Student: Here are the two chains I'm starting from.
Target, a PqqD family peptide modification chaperone from a Pseudomonadota bacterium: MEKMTVKISEDVFERLEEDNLKQAEEALAKGMFEVAENLGVLTLIKSGLMTQLNIMGYHIWNKIKESKTVPQLAEEISKDFEVPYETALEDVKVFLKDLIDSGFVIYE
Starting binder, a nanobody: QVQLVESGGSLVQPGGSLRLSCAASGRTFSIYAMGWFRQAPGKEREFVAAIRWRSGIINYADSAKGRFTLSRDNTKNTVYLQMNSLKPDDTAVYYCAATESRSLSIRTDDYDYWGQGTQVTVSS

Predicted structure:
């Protein structure tokens, strides 16, 4: 499992919610983390299911596009958000599990 | 050991907007997903939208696409369903639901806790 790479499923339509992204970025700059967390900034559509990610999920989603292993994703999240590696690893695993279960991400 | 209380159901005109709330209490840290189903007269209860509590990922049914927005307030263990551009076909009892199961779920059978329901009526 730790060696496995994840990738975005085929036929996923993405729509960036640019106004919400700008608002989320402004909220983060002001330390308003809950405001930022509650904005849907990326919409994903596949097989009749519409899914929205907040700004944290958007960052993880973009890193998935770079063909990374789960530990690599966790390392980058730990660095980017200044959290302990084990915390980042748990959060990445939960996030990936939810997207795999929804069909948006697959193991390679 | 989770209790769900809905509020906000009302009579509205076509094209109107309405915001539903659902507050969770009890052992809320065990909630895996929380969201909304609806049941129109004579129809089966159908999925509307749900949020995965830890990841914040939100899933919407096609019927909610572009008109309904699910959001949450983590400090209150509350989810909201903002409904815009309401149509008569949206008339239903709306039920808040939550699950402790890690299963992906748009199915009613996968939800462990249900509210009493709140009536939404869209009529001229």
């Amino acid at each position: 499992m730790e060696k496995m790479t994840v990738k975005i499923s085929e036929d996923v339509f993405e729509r960036l919610e640019e106004d919400n992204l700008k608002q989320a970025e402004e909220a983060l700059a002001k330390g308003m983390f809950e405001v930022a967390e509650n904005l849907g900034v990326l919409t994903l559509i596949k097989s009749g299911l519409m899914t929205q990610l907040n700004i944290m999920g958007y960052h993880i989603w973009n890193k998935i596009k770079e063909s990374k292993t789960v530990p690599q994703l966790a390392e980058e999240i730990s660095k980017d958000f200044e959290v302990p590696y084990e915390t980042a690893l748990e959060d990445v695993k939960v996030f990936l599990k939810d997207l795999i279960d929804s069909g948006f991400v697959i193991y390679e | 050991q989770v209790q769900l209380v809905e509020s906000g159901g009302s009579l509205v005109q076509p094209g109107g907007s309405l915001r539903l709330s659902c507050a969770a209490s009890g052992r809320t840290f065990s909630i895996y997903a929380m969201g909304w189903f609806r049941q129109a007269p004579g129809k089966e209860r159908e999925f509307v939208a749900a949020i995965r509590w830890r990841s914040g990922i939100i899933n919407y049914a096609d019927s909610a696409k572009g008109r309904f927005t699910l959001s949450r307030d983590n400090t209150k263990n509350t989810v909201y369903l903002q409904m815009n551009s309401l149509k008569p076909d949206d008339t239903a009892v709306y039920y808040c639901a939550a699950t402790e199961s890690r299963s992906l779920s748009i199915r009613t059978d996968d939800y462990d806790y249900w509210g009493q329901g709140t009536q939404v009526t869209v009529s001229s």
Where does the nanobody sit on the target?

Tutor: It sits against two surfaces. One is a strand, target Leu49 to Leu53, and the other is an acidic helix that carries target Glu90, Asp91, Asp98 and Asp101. Most of the starting contacts come from CDR2. There, binder Ile57 packs on target Leu53, Phe95 and Leu99, while Arg52 and Arg54 pair with acids on the helix. Binder Ile58 and Tyr60 bond to the strand backbone to backbone, and framework Arg72 pairs with target Glu37. In CDR1, Tyr32 hydrogen-bonds to target Asp98. Residues are numbered straight along each chain, not by an antibody scheme. Structures and outcomes alike are computed: every result here is a predicted change in binding, and none has been measured.

Student: Trial 1 is N59Q, near the end of CDR2. Asn59 packs on target Leu49 and hydrogen-bonds to target Thr51. What does the longer amide do?

Tutor: It is expected to be a much stronger binder, so Gln59 joins the template. The contacts don't explain why. Gln59 touches target Leu49, Met50 and Thr51 only lightly, and the hydrogen bond to Thr51 is gone. Elsewhere, binder Ser71 now packs on target Asn38, which looks too small to account for a large gain. What can be said is that the side chain stays polar and gains reach.

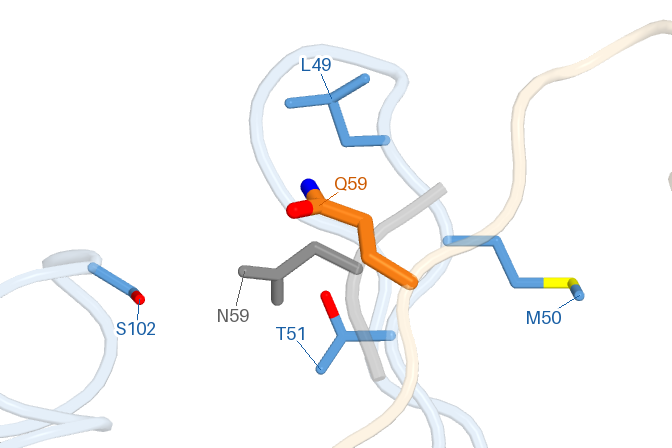
N59Q in close-up, with the old side chain in gray, the new one in orange, and target Leu49, Met50, Thr51 and Ser102 in blue. The close-ups each come from a single predicted structure, whose polar contacts are dashed; some don't hold up in repeat predictions, and the text doesn't count them.

Student: Trial 2 stays at that position with Q59L, which swaps the amide for a greasy side chain. How does it compare with the Gln59 template?

Tutor: It is strongly disfavored by the calculation, and Gln59 stays. The light contacts with target Leu49, Met50 and Thr51 can't be followed into the variant, because the model finds no pose it can trust. Leucine has no polar group to offer near Thr51, and that loss may be part of the problem.

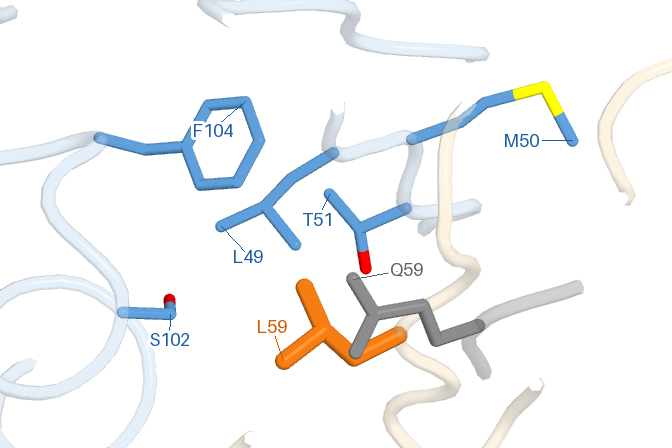
Q59L in close-up, with target Leu49, Met50, Thr51, Ser102 and Phe104.

Student: Trial 3 moves to the middle of CDR2 with I57S. Ile57 packs on target Leu53, Phe95 and Leu99. What happens with a small, polar serine there?

Tutor: The change is predicted to destabilize the complex by a wide margin, so Ile57 remains. With serine in place, the placement of the nanobody becomes uncertain. The likely reason is that serine is too small and too polar to replace isoleucine among three hydrophobic target residues.

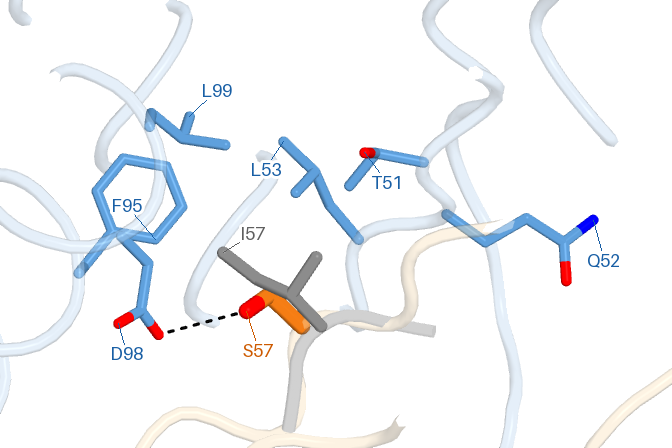
I57S in close-up, with target Thr51, Gln52, Leu53, Phe95, Asp98 and Leu99.

Student: Trial 4 is I57A. Alanine is small like serine, but it is nonpolar. Does that matter against the same three residues?

Tutor: I57A is a far poorer predicted binder than the template, which keeps Ile57. Again no reliable pose emerges. Since alanine has no polar group, polarity can't be the whole story at this position. Lost bulk against target Leu53, Phe95 and Leu99 is the simpler inference.

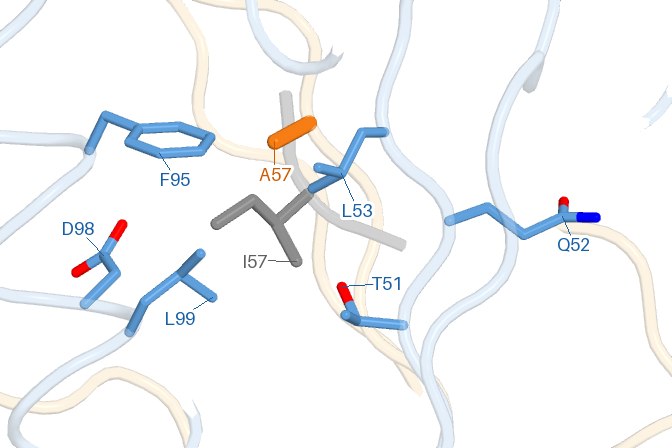
I57A in close-up, with target Thr51, Gln52, Leu53, Phe95, Asp98 and Leu99.

Student: Trial 5 is I57K. Lysine is long, and its positive charge might suit the acids on the helix. How does it do in place of Ile57?

Tutor: It is predicted to bind much more weakly, and the template is unchanged. The model can't place this variant with confidence either. Lysine has the length, but it would probably bring a charge into the greasy patch formed by target Leu53, Phe95 and Leu99, and nearby acids don't appear to make up for that.

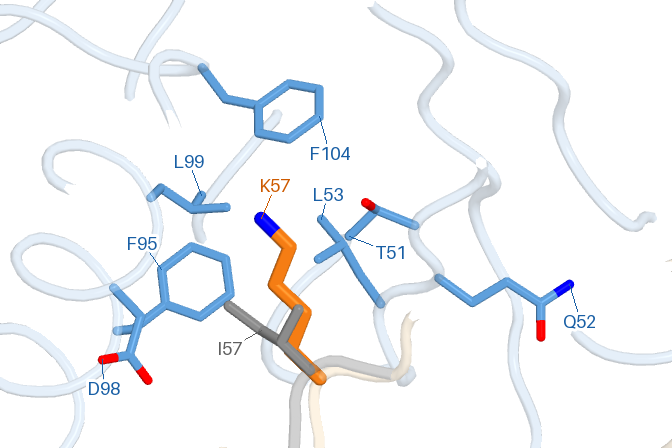
I57K laid onto the earlier design's pose, with target Thr51, Gln52, Leu53, Phe95, Asp98, Leu99 and Phe104.

Student: Trial 6 is R54I, also in CDR2. In the template, Arg54 forms a salt bridge with target Glu90 and packs on target Val94. What does isoleucine do there?

Tutor: It is expected to be a far weaker binder, so Arg54 stays. Ile54 still packs on target Val94, but the salt bridge to Glu90 is gone, and binder Tyr32 also loses its hydrogen bond to target Asp98. Keeping the hydrophobic contact isn't enough in the model. The missing positive charge beside an acidic helix is the probable cost.

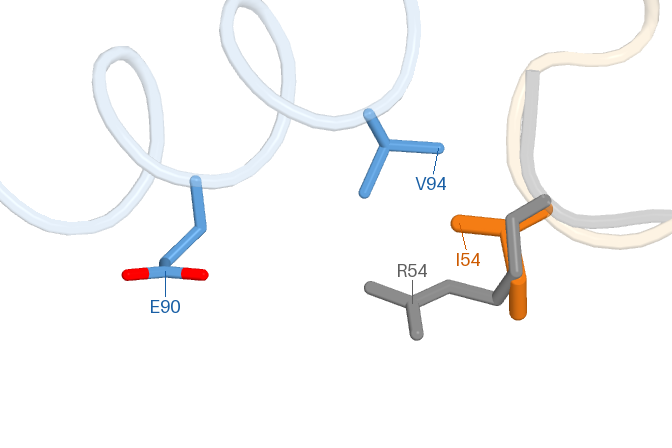
R54I in close-up, with target Glu90 and Val94.

Student: Trial 7 goes to CDR3 with S103G. Ser103 has no steady contact with the target. What does removing its side chain do?

Tutor: S103G is favored by the calculation, a plain gain, and Gly103 is carried forward. The only new contact is a light touch on target Asp101, too little to explain the result. Glycine does give a loop more freedom, which might let CDR3 settle better, but the contacts don't show that.

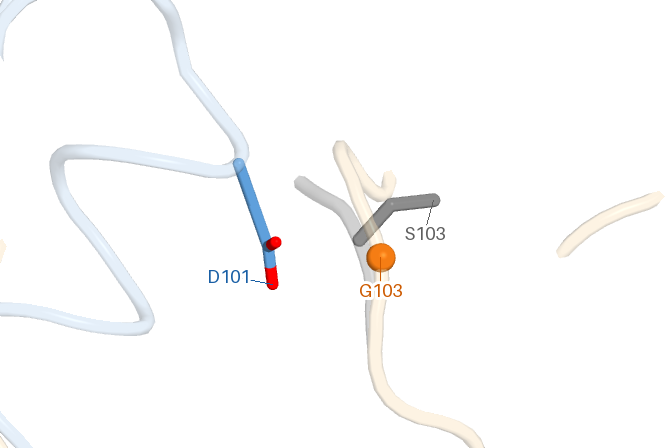
S103G in close-up, with target Asp101.

Student: Trial 8 is S55N, on the template that now has Gln59 and Gly103. Ser55, in CDR2, hydrogen-bonds to target Asp98. Can asparagine take its place?

Tutor: The calculation says no: the variant is predicted to bind far more weakly, and Ser55 is kept. Asparagine could also hydrogen-bond, yet the model gives no dependable pose. Its larger side chain may simply not fit where serine does.

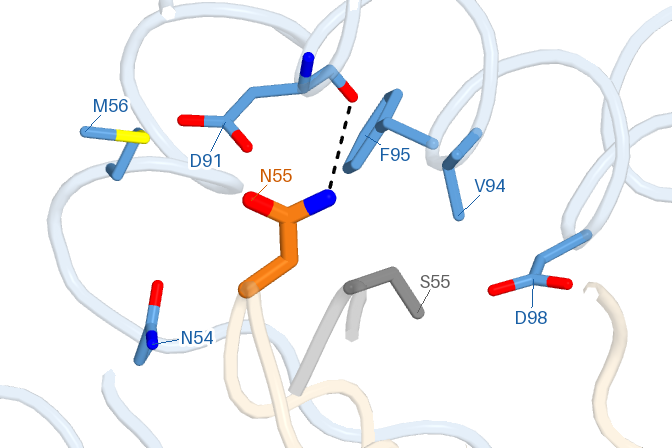
S55N in close-up, with target Asn54, Met56, Asp91, Val94, Phe95 and Asp98.

Student: Trial 9 is Y32R, in CDR1. Tyr32 hydrogen-bonds to target Asp98, and arginine would put a positive charge near that acid. What is the outcome?

Tutor: Essentially no change in binding is predicted, so the template keeps Tyr32. Arg32 makes no steady contact with the target, and the hydrogen bond to Asp98 is lost. Binder Arg102 also stops packing on target Lys97. As those losses cost little in the prediction, the Tyr32 bond probably contributes little by itself.

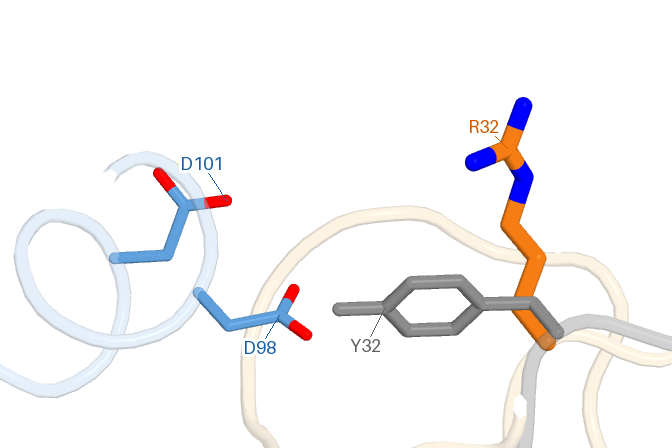
Y32R in close-up, with target Asp98 and Asp101.

Student: Trial 10 is S55D. It puts a negative charge where Ser55 meets target Asp98. How is it predicted to fare?

Tutor: It is predicted to destabilize the complex severely, and Ser55 stays. No trustworthy pose comes out. Asp55 would bring one negative charge toward another, which plausibly hurts. Charge can't explain the neutral asparagine, though, so the extra size that both share over serine may matter too.

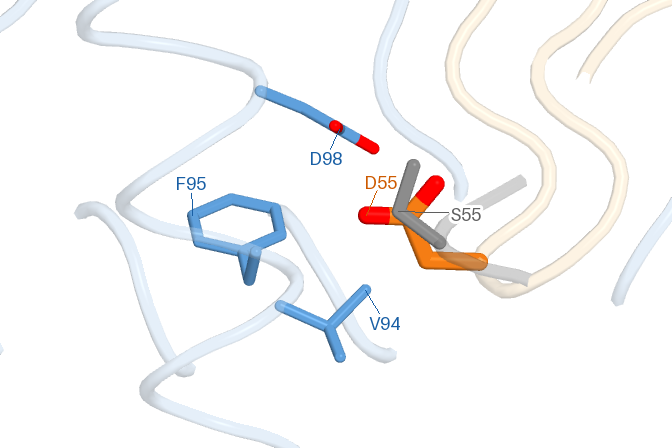
S55D laid onto the earlier design's pose, with target Val94, Phe95 and Asp98.

Student: Trial 11 returns to position 57 with I57E, a negative side chain facing target Leu53, Phe95 and Leu99. What does the prediction say?

Tutor: I57E is a much poorer predicted binder, so Ile57 holds its place. The modelled complex loses its confident arrangement. As with lysine, a charged group is likely to be a bad match for this hydrophobic patch, and target Asp98 close by would give a negative charge no help.

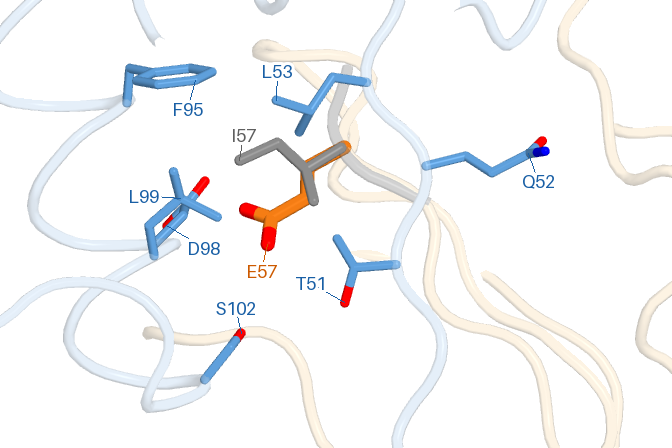
I57E laid onto the earlier design's pose, with target Thr51, Gln52, Leu53, Phe95, Asp98, Leu99 and Ser102.

Student: Trial 12 is I57T. Threonine is branched like isoleucine, but it is shorter and has a hydroxyl. Is that close enough?

Tutor: Not by this calculation, which strongly disfavors it, and the template stands. Once more the pose can't be relied on. Threonine keeps the branching but gives up hydrocarbon and adds polarity, so branching alone doesn't seem to satisfy target Leu53, Phe95 and Leu99.

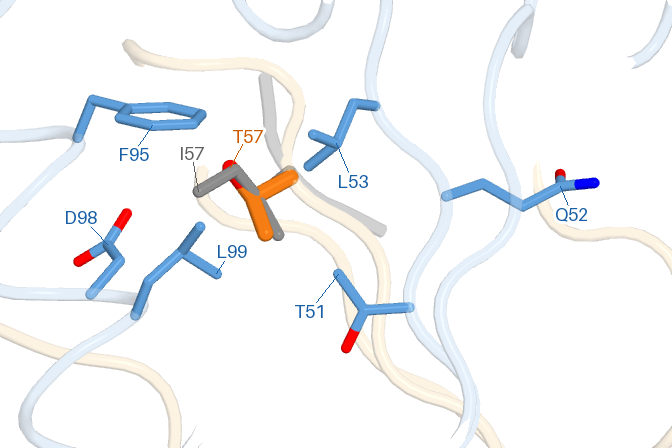
I57T in close-up, with target Thr51, Gln52, Leu53, Phe95, Asp98 and Leu99.

Student: Trial 13 is R54Y. Tyrosine is large and aromatic, but it lacks the charge that pairs Arg54 with target Glu90. Where does it come out?

Tutor: It is expected to be a weaker binder, by a plain margin, so Arg54 remains. Tyr54 only grazes target Val94, and the salt bridge to Glu90 disappears. Two side effects look mildly helpful: binder Ser55 now packs on target Asp98, and binder Lys65 no longer sits near the like charge of target Arg15. They don't offset the loss, which again probably reflects the missing positive charge.

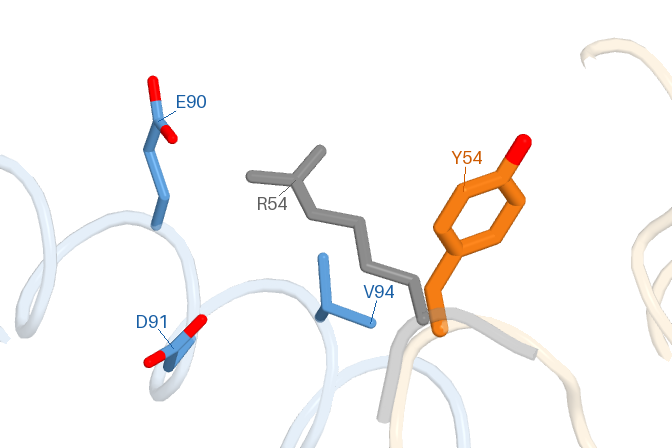
R54Y in close-up, with target Glu90, Asp91 and Val94.

Student: Trial 14 is Y32H, a smaller ring at the CDR1 position that bonds to target Asp98. What does it do?

Tutor: The predicted binding stays about level, and Tyr32 is retained. His32 makes no steady contact with the target, so the hydrogen bond to Asp98 is lost here as well. Two quite different replacements now leave the prediction roughly where it was, which suggests a tolerant position.

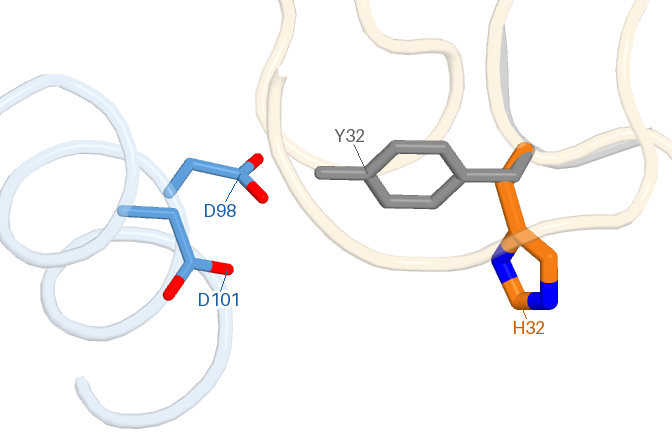
Y32H in close-up, with target Asp98 and Asp101.

Student: Trial 15 is I58L, in CDR2. Ile58 holds target Gln52 through a backbone-to-backbone hydrogen bond. Does moving the branch of the side chain matter?

Tutor: Yes, the variant is a poorer predicted binder, and Ile58 stays. The contacts don't account for it: the backbone bond to Gln52 survives, and Leu58 even packs on that residue. The two side chains are similar in size and greasiness, so the difference may lie in their shape.

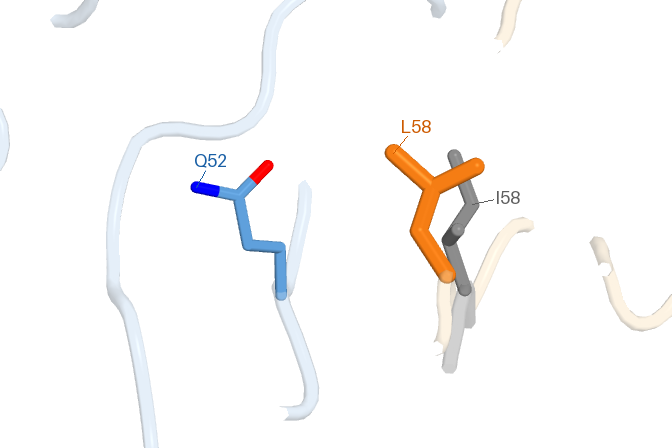
I58L in close-up, with target Gln52.

Student: Trial 16 is S105L, in CDR3. Ser105 makes no steady contact with the target. What does a bulky hydrophobic residue do there?

Tutor: It is predicted to bind more tightly, a plain improvement, and Leu105 enters the template. Leu105 doesn't make steady contact with the target either, and binder Gln59 stops packing on target Leu49. The contacts therefore leave the gain unexplained. An effect within the nanobody's own loop is possible, but nothing here shows it.

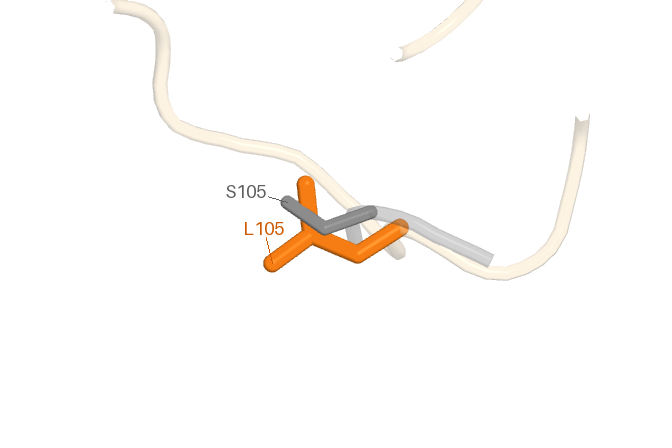
S105L in close-up, with no target residue near enough to be drawn.

Student: Which design is best overall, and what does its interface look like?

Tutor: The best is the template as it now stands, with N59Q, S103G and S105L.
Final nanobody: QVQLVESGGSLVQPGGSLRLSCAASGRTFSIYAMGWFRQAPGKEREFVAAIRWRSGIIQYADSAKGRFTLSRDNTKNTVYLQMNSLKPDDTAVYYCAATESRGLLIRTDDYDYWGQGTQVTVSS
It is expected to be a far stronger binder than the starting design, and its modelled interface is a confident one. Ile57 still packs on target Leu53, Phe95 and Leu99. Arg54 pairs with target Asp91 and packs on Val94, and Ser55 still bonds to target Asp98. In CDR3, Arg102 forms salt bridges with target Asp98 and Asp101, and its side chain hydrogen-bonds to the backbone of target Lys97. Ile106 packs on target Leu49. Of the three changed residues, none has a steady contact of its own in this final model.

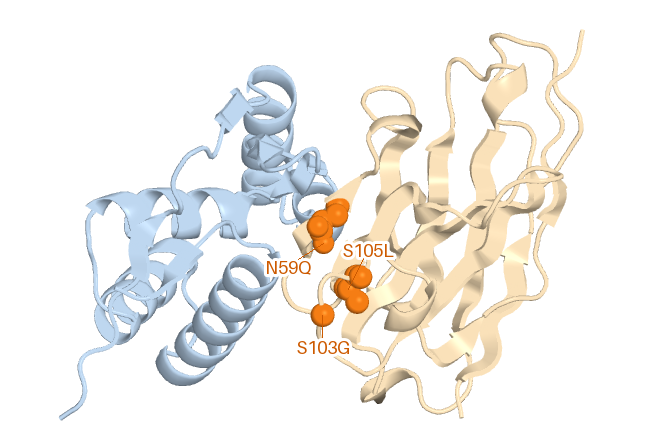
The whole final complex, with the target in pale blue, the binder in pale orange, and the side chains that differ from the start as orange spheres.

Student: So what does this target want from a binder?

Tutor: The predictions favor a greasy anchor in the middle of CDR2, with positive charge beside it. Position 57 needs a large, uncharged hydrophobic side chain against target Leu53, Phe95 and Leu99. Serine, alanine, threonine, lysine and glutamate all fail there in the model, so avoid small, polar or charged residues. Position 54 favors arginine, facing the acids at target Glu90 and Asp91. Isoleucine keeps the packing on Val94 and still loses badly, and tyrosine loses too.

Position 55 favors a small serine beside target Asp98, since both larger replacements do far worse. Position 59 favors glutamine over asparagine and leucine, so both polarity and length seem to count, though the contacts don't show how. Position 58 prefers isoleucine to leucine, for reasons that are also unclear. Position 32 looks tolerant, and spending effort on its bond to Asp98 seems unlikely to pay.

In CDR3, glycine at 103 and leucine at 105 each help in the prediction without a firm contact to explain it, so treat them as results for this loop rather than general rules. Arg52, Arg72 and Arg102 all pair with target acids in one model or another, which fits the same liking for positive charge, but no change tests them.